# Side-chain replacements in a minibinder against a tail assembly chaperone

The target is a tail assembly chaperone from unclassified Caudoviricetes.

Target sequence: MAFNVINMKHREAPDVWLHIKDENNEPMYADDKKKKPVRIKFKSIHGDVFRKAFLKMQVRLSRLKEGKQKEYEELAKEESELDFEKVEQDIMNVFMQSEDLAIDFITEMAIDWEGFFDENGKPLEFEPDILHYAVSQIENYHLKNQIREAFKDAEAFTIA

Starting binder sequence: MDEVRDKFLDRFISFFKRKTDKLSPRKQVKRVVKLFEKVHIFLFDSWWYDDDELERLFEEMLKQ

Predicted complex (target, then binder):
């Protein structure tokens, strides 16, 4: 595998940890002695997996916009009266679908976690769908926002 | 939904309606097509900016 002499072998960017912070921006721990951090492992923002998934999300956002633009361009041919309530609803729907795409992207980039526990105090095995649910809840806005912010700043991560 | 984005959406829609409701139907639809382009740029940029930067960017868009 490593003998492809003509191509620069693309080194895989290492997976990275995000130490999750509470609402006071203090690093969270699962234990009183602060030896078990609450953290999520992600694909690196410098990796090909991340770049391809981010591009895919951007293309989907562009298609949402283009779909609505085409709809209104057809209305222009008919000189239809503009319904501002429909425009508002269409904008709200684009924002909502954009949020869903962003949450999908976050959960696609997540590959593991530590410091999460079930109702019985047993370590919760990483499940993308559980993370997806968690970041979808309005009360967990701080979790979603800190992940989004971390994706802008490699210094937020440590190498796994 | 991001509460900051909801707040800006309300202001953006109000501004858009105020600027658009007196135009002819054809010009109104052209403004809507442009609106979706601006919304796309805003949503695209929101992944790279924190809430304060997004607020500033949104205010700049409203001055157009």
């Amino acid at each position: 595998m490593a003998f492809n002499v003509i191509n620069m072998k693309h080194r895989e960017a290492p997976d990275v940890w995000l130490h999750i912070k509470d609402e006071n921006n203090e690093p969270m721990y699962a234990d009183d002695k602060k030896k078990k951090p609450v953290r999520i492992k992600f694909k690196s923002i410098h990796g090909d997996v991340f770049r391809k998934a981010f591009l895919k999300m951007q293309v989907r956002l562009s298609r949402l916009k283009e779909g609505k633009q085409k709809e209104y361009e057809e209305l222009a041919k008919e000189e239809s009266e503009l319904d501002f309530e429909k425009v508002e609803q269409d904008i709200m729907n684009v924002f909502m679908q954009s949020e869903d795409l962003a949450i999908d992207f976050i959960t696609e980039m997540a590959i593991d976690w530590e410091g999460f526990f079930d109702e019985n105090g047993k370590p919760l095995e990483f499940e993308p769908d559980i993370l997806h649910y968690a970041v979808s809840q309005i009360e967990n806005y701080h979790l979603k926002n800190q992940i989004r912010e971390a994706f802008k700043d490699a210094e937020a991560f440590t190498i796994a | 939904m991001d509460e900051v984005r909801d707040k800006f959406l309300d202001r953006f829609i109000s501004f858009f309606k105020r600027k658009t409701d007196k135009l002819s139907p054809r010009k109104q639809v052209k403004r809507v097509v442009k609106l979706f382009e601006k919304v796309h740029i805003f949503l695209f940029d929101s992944w790279w900016y924190d809430d304060d930067e997004l607020e500033r960017l949104f205010e700049e868009m409203l001055k157009q």

All structures and binding effects described here come from computation, not measurement.

Trial 1. E3R, E37K and D51E have a predicted consequence for complex formation: a loss. No reliable binding arrangement emerges. Binder Glu37, in helix 2, originally forms a salt bridge with target Lys65, so lysine may turn attraction into repulsion. The other two positions start with little or no contact, but their effects cannot be separated.

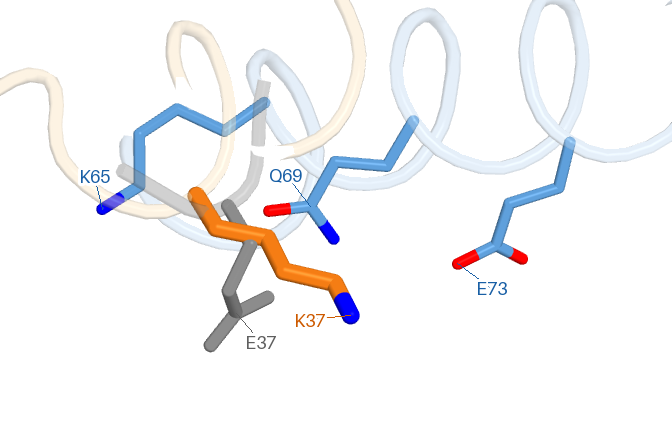
E37K beside target Lys65, Gln69 and Glu73, with the old side chain gray, the new one orange and target residues blue. These views use one predicted model apiece and draw its polar contacts as dashes; some don't hold up in repeat predictions, and the text doesn't count them.

Trial 2. Following I13F, F36Y and E53Q, the complex is predicted to be less stable, and its geometry is uncertain. Binder Ile13 originally meets target Glu88 and Ile91, while binder Phe36 nestles among target Lys68, Tyr72, Asp90, Ile91 and Val94. Either enlargement could crowd this packing.

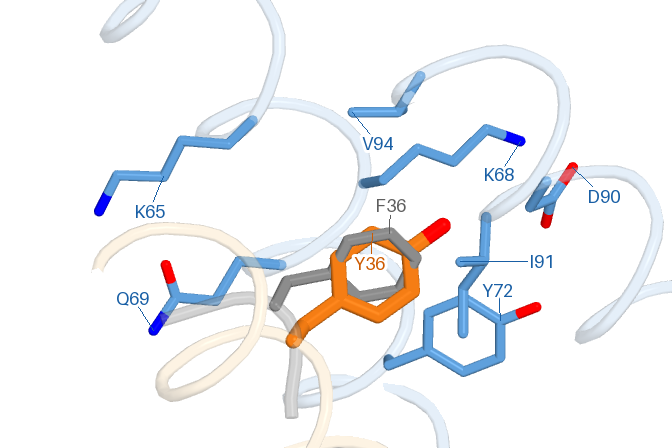
F36Y among target Lys68, Tyr72, Asp90, Ile91 and Val94.

Trial 3. The Q28I, F36V and W47M variant is expected to be less able to bind. It cannot be placed with confidence. Binder Trp47 originally occupies a largely hydrophobic pocket that includes target Phe54, Met57, Ala102 and Phe105. Removing the binder's rings at both 36 and 47 plausibly weakens two anchors at once.

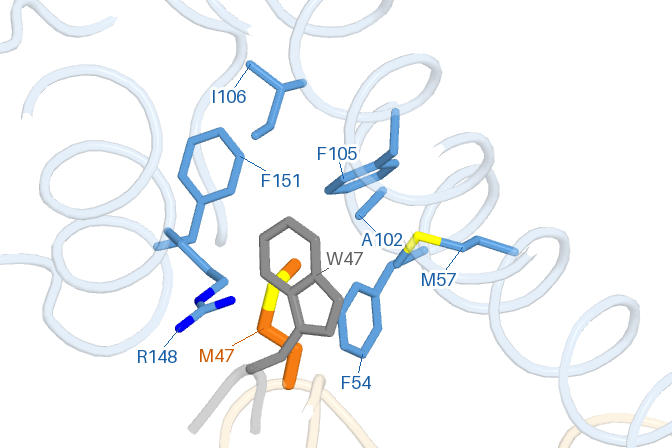
W47M among target Phe54, Met57, Ala102 and Phe105.

Trial 4. Under W47F, predicted affinity hardly moves, and the starting design remains the running best. The smaller ring keeps target Phe54, Met57, Ala102 and Phe105 but gives up Ile106 and Arg148. Neighboring binder Trp48 picks up target Arg148 and Phe151, perhaps compensating.

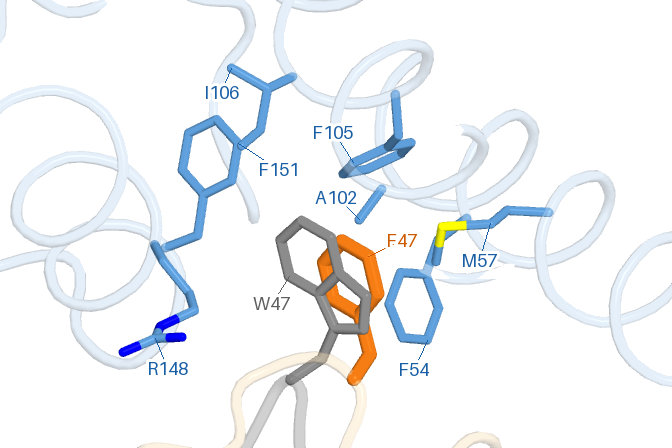
W47F with target Phe54, Met57, Ile106 and Arg148.

Trial 5. For F16Q, Q28N and E53N, the computed result is a loss in complex formation, with no dependable structure. In the running best, binder Phe16 rests on target Phe84, and binder Gln28 on target Leu82. A polar group at 16 and a shorter one at 28 may cover this hydrophobic patch poorly.

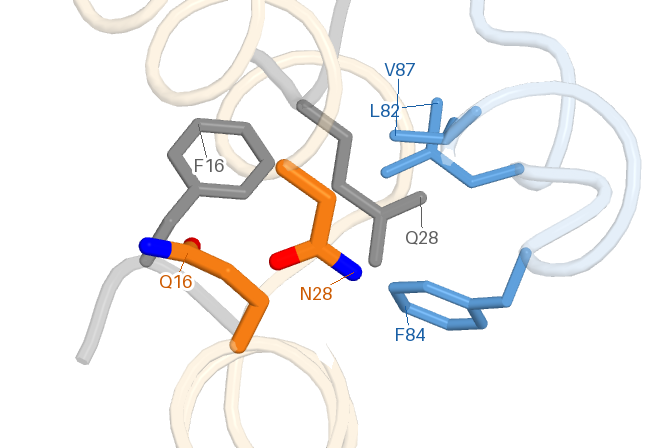
Q28N and F16Q near target Leu82, Phe84 and Val87.

Trial 6. Following E37L, S46T and Y49F, the modelled complex is less stable and has no clear arrangement. Binder Ser46 originally only grazes target Arg148, and binder Tyr49 makes a backbone hydrogen bond with target Lys152. Like lysine before it, leucine at 37 cannot pair with target Lys65, a possible common cause that neither trial isolates.

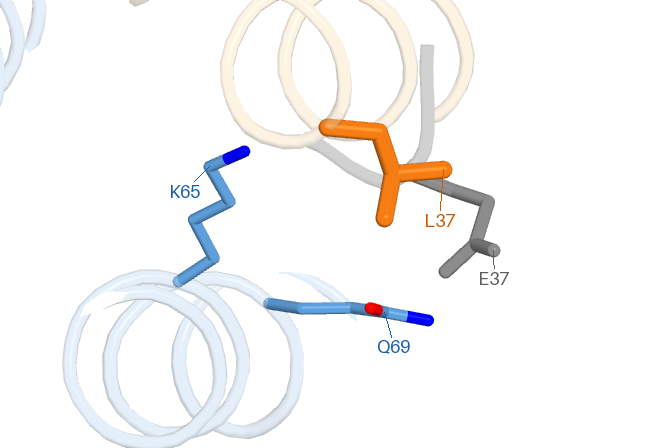
E37L beside target Lys65 and Gln69.

Trial 7. D2E, R5F and E53R are expected to leave the binder about as able to bind, and are not kept. Binder position 2 moves from target Tyr141 to Ile138. Position 5 trades a salt bridge with target Glu99 for packing against Met92. Binder Arg53 pairs with target Glu149 but approaches the positive Arg148 and Lys152. Gains and costs appear to cancel.

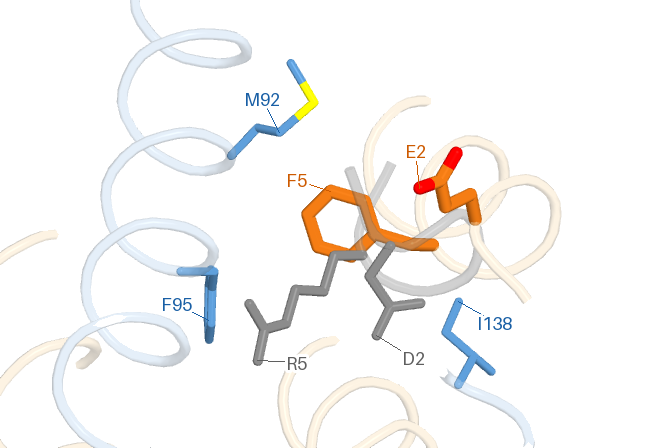
D2E and R5F near target Met92, Phe95 and Ile138, with the old binder superimposed on the new pose.

Trial 8. Under V39I, predicted affinity moves sharply upward, giving a new running best. One extra carbon in helix 2 takes this side chain from target Phe95 to Lys65 and Val94. The binder shifts, bringing its Val4, Phe8 and Phe12 against target Ile138, Phe95 and Ile91, respectively. The benefit may therefore lie as much in reseating helix 1 as in local packing.

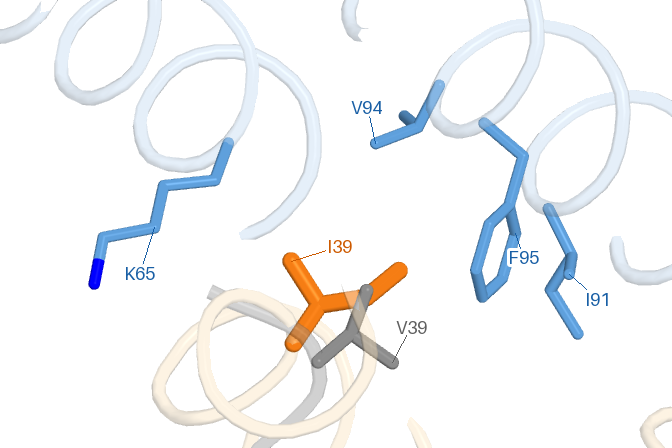
V39I among target Lys65, Ile91, Val94 and Phe95.

Trial 9. I13T, D45L and W48K bring a predicted gain in complex formation and are carried forward. Binder Thr13 still touches target Glu88. Binder position 45 loses salt bridges with target Arg148 and Lys152, and position 48 leaves target Tyr141. These local losses do not explain the gain. Another shift of the binder may, since it sets binder Arg5, Leu9 and Asp21 against target Phe95, Ile91 and Phe84.

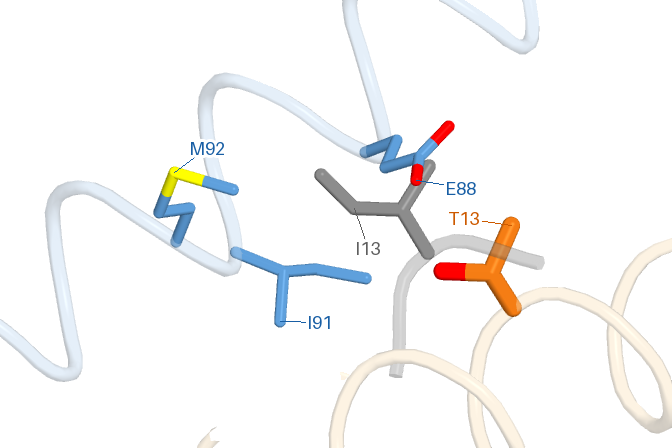
I13T beside target Glu88, Ile91 and Met92.

Trial 10. Following W47F, the complex is predicted to be far less stable. The ring retains target Phe54, Met57, Ala102 and Arg148 but loses Phe105 and Phe151. The same replacement is neutral in trial 4, where binder Trp48 is present. Without that neighbor, the smaller ring may leave the pocket underfilled.

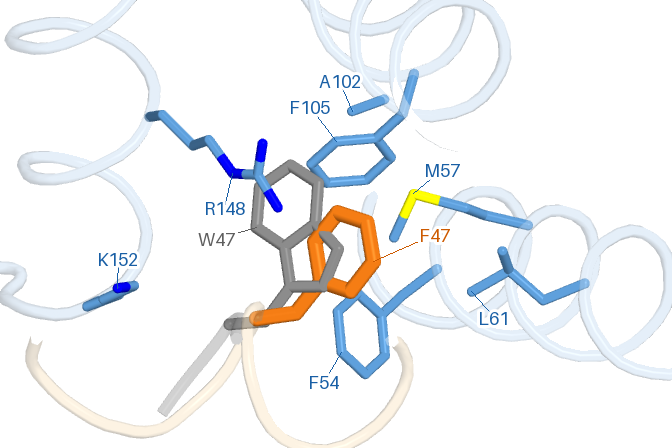
W47F among target Phe54, Met57, Phe105 and Arg148.

Trial 11. The D2N, P25K and W47F variant is expected to be far less able to bind, and its placement is unresolved. Binder Asn2 lacks the charge that pairs Asp2 with target Lys144, while binder Pro25 has little contact to lose. Given trial 10, W47F alone could account for the decline.

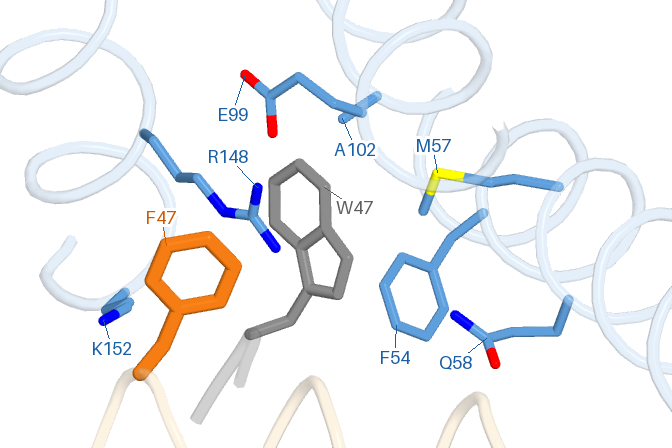
W47F near target Phe54, Met57 and Ala102, with the variant superimposed on the earlier design's pose.

Trial 12. Under R5E, P25K and F44I, computed affinity moves upward, and all three join the running best. Binder Glu5 forms salt bridges with target Lys144 and Arg148, despite lying near Glu99. Binder Lys25 hydrogen-bonds to the backbone of target Leu75, Glu78 and Ser80, which proline's side chain cannot do. Binder Ile44 preserves contact with target Gln58. Either set of new polar contacts could underlie the gain.

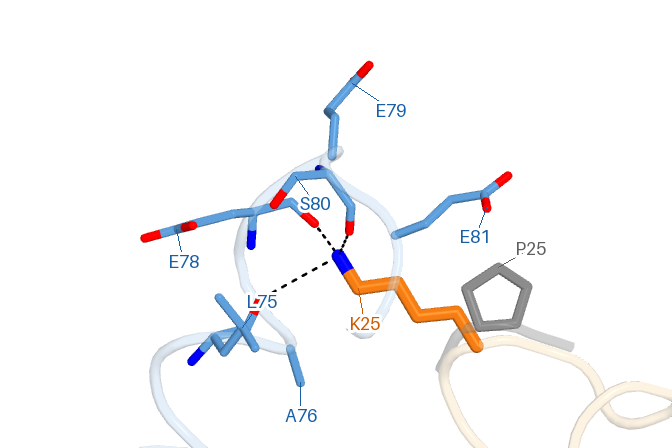
P25K beside target Leu75, Glu78 and Ser80.

Trial 13. For V29K, the predicted consequence is a loss in complex formation. Binder Val29 sits against target Tyr72 and Ala76. Lysine leaves Tyr72, reaches Leu82 and bonds to the backbone of target Glu78 and Ser80, while binder Lys25 loses its bond to Glu78. The two lysines may be competing for one site.

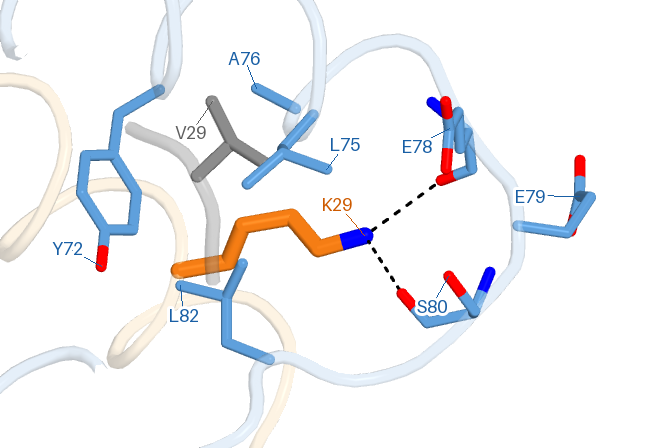
V29K among target Tyr72, Ala76, Glu78 and Ser80.

Trial 14. Following K25E, V29T and V32I, the modelled complex is less stable. Binder Glu25 loses the hydrogen bonds to the target backbone and puts negative charge near target Glu79 and Glu81. Binder Thr29 loses target Tyr72, as lysine does there, and binder Ile32 exchanges target Val87 for Leu82. Any of these could contribute.

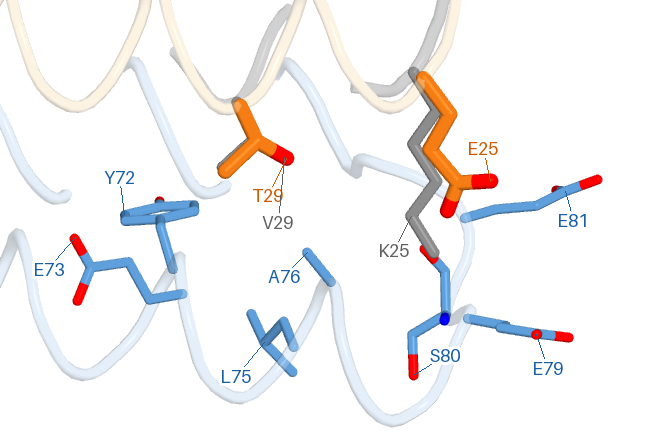
K25E and V29T near target Tyr72, Ala76, Glu79 and Glu81.

Trial 15. The T13I, R18E, L43W and W47F variant is expected to be better able to bind, and becomes the running best. Binder Ile13 stays against target Glu88, and binder Glu18 makes no lasting contact. Binder Trp43 keeps leucine's contacts with target Phe95 and Ser98 and adds Leu61, Glu99 and Ala102. Binder Phe47 now retains all of tryptophan's partners except target Arg148. A larger ring one helical turn away may make the smaller one acceptable, although this pairing is not tested alone.

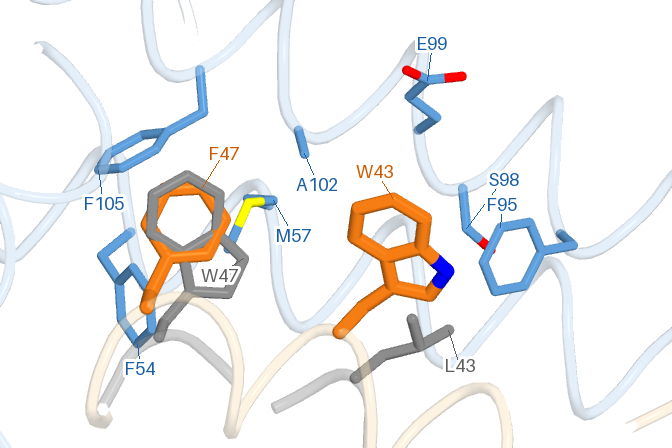
W47F and L43W among target Phe54, Met57, Phe95, Ser98 and Ala102.

Trial 16. Under H40K, predicted affinity moves steeply downward. Binder His40 fits against target Leu61, Ser62 and Lys65, whereas lysine only brushes Leu61. The binder shifts, and its N-terminus loses target Phe95, Tyr141 and Lys144. A flexible, positive chain probably substitutes poorly for a compact ring beside target Lys65.

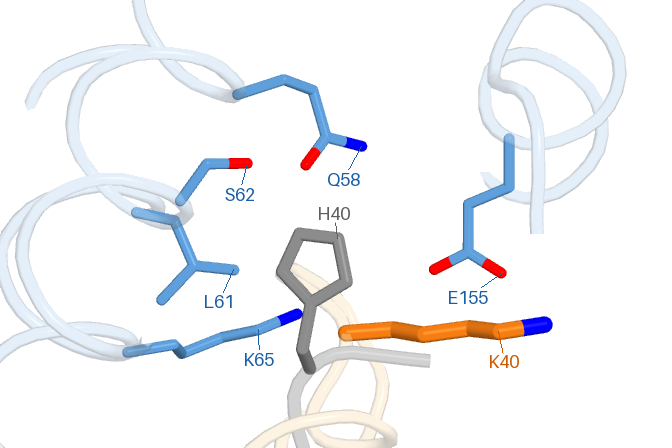
H40K beside target Leu61, Ser62 and Lys65.

The best design overall comes from trial 15 and is predicted to bind far better than the start. It carries R5E, R18E, P25K, V39I, L43W, F44I, D45L, W47F and W48K, with position 13 back at isoleucine.

Final binder sequence: MDEVEDKFLDRFISFFKEKTDKLSKRKQVKRVVKLFEKIHIFWILSFKYDDDELERLFEEMLKQ

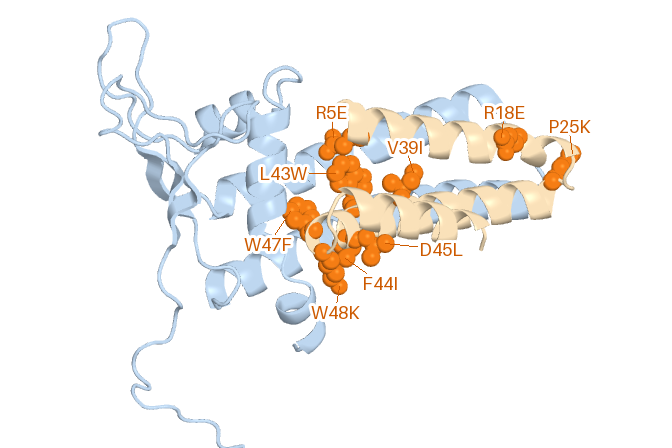
The final complex, with the target pale blue, the binder pale orange and side chains that differ from the start as orange spheres.

For this target, the predictions favor a long hydrophobic face built from two binder helices. In helix 1, Phe8, Leu9, Phe12 and Phe16 cover the target surface from Phe84 to Phe95. In helix 2, the binder's Phe36, His40, Trp43 and Phe47 supply a row of rings. Single replacements support isoleucine over valine at 39, valine over lysine at 29, and histidine over lysine at 40. Position 47 suits an aromatic residue, with phenylalanine tolerated here only alongside tryptophan at 43 or 48.

Around this face, the favored design matches charges: binder Asp2 and Glu5 with target Lys144, binder Glu37 with target Lys65, and binder Lys25 with target Glu81. Evidence for these pairs comes only from combined replacements. With the same caution, the predictions discourage removing the binder's negative charge at 37, placing one at 25, making position 16 polar, or resizing Phe36.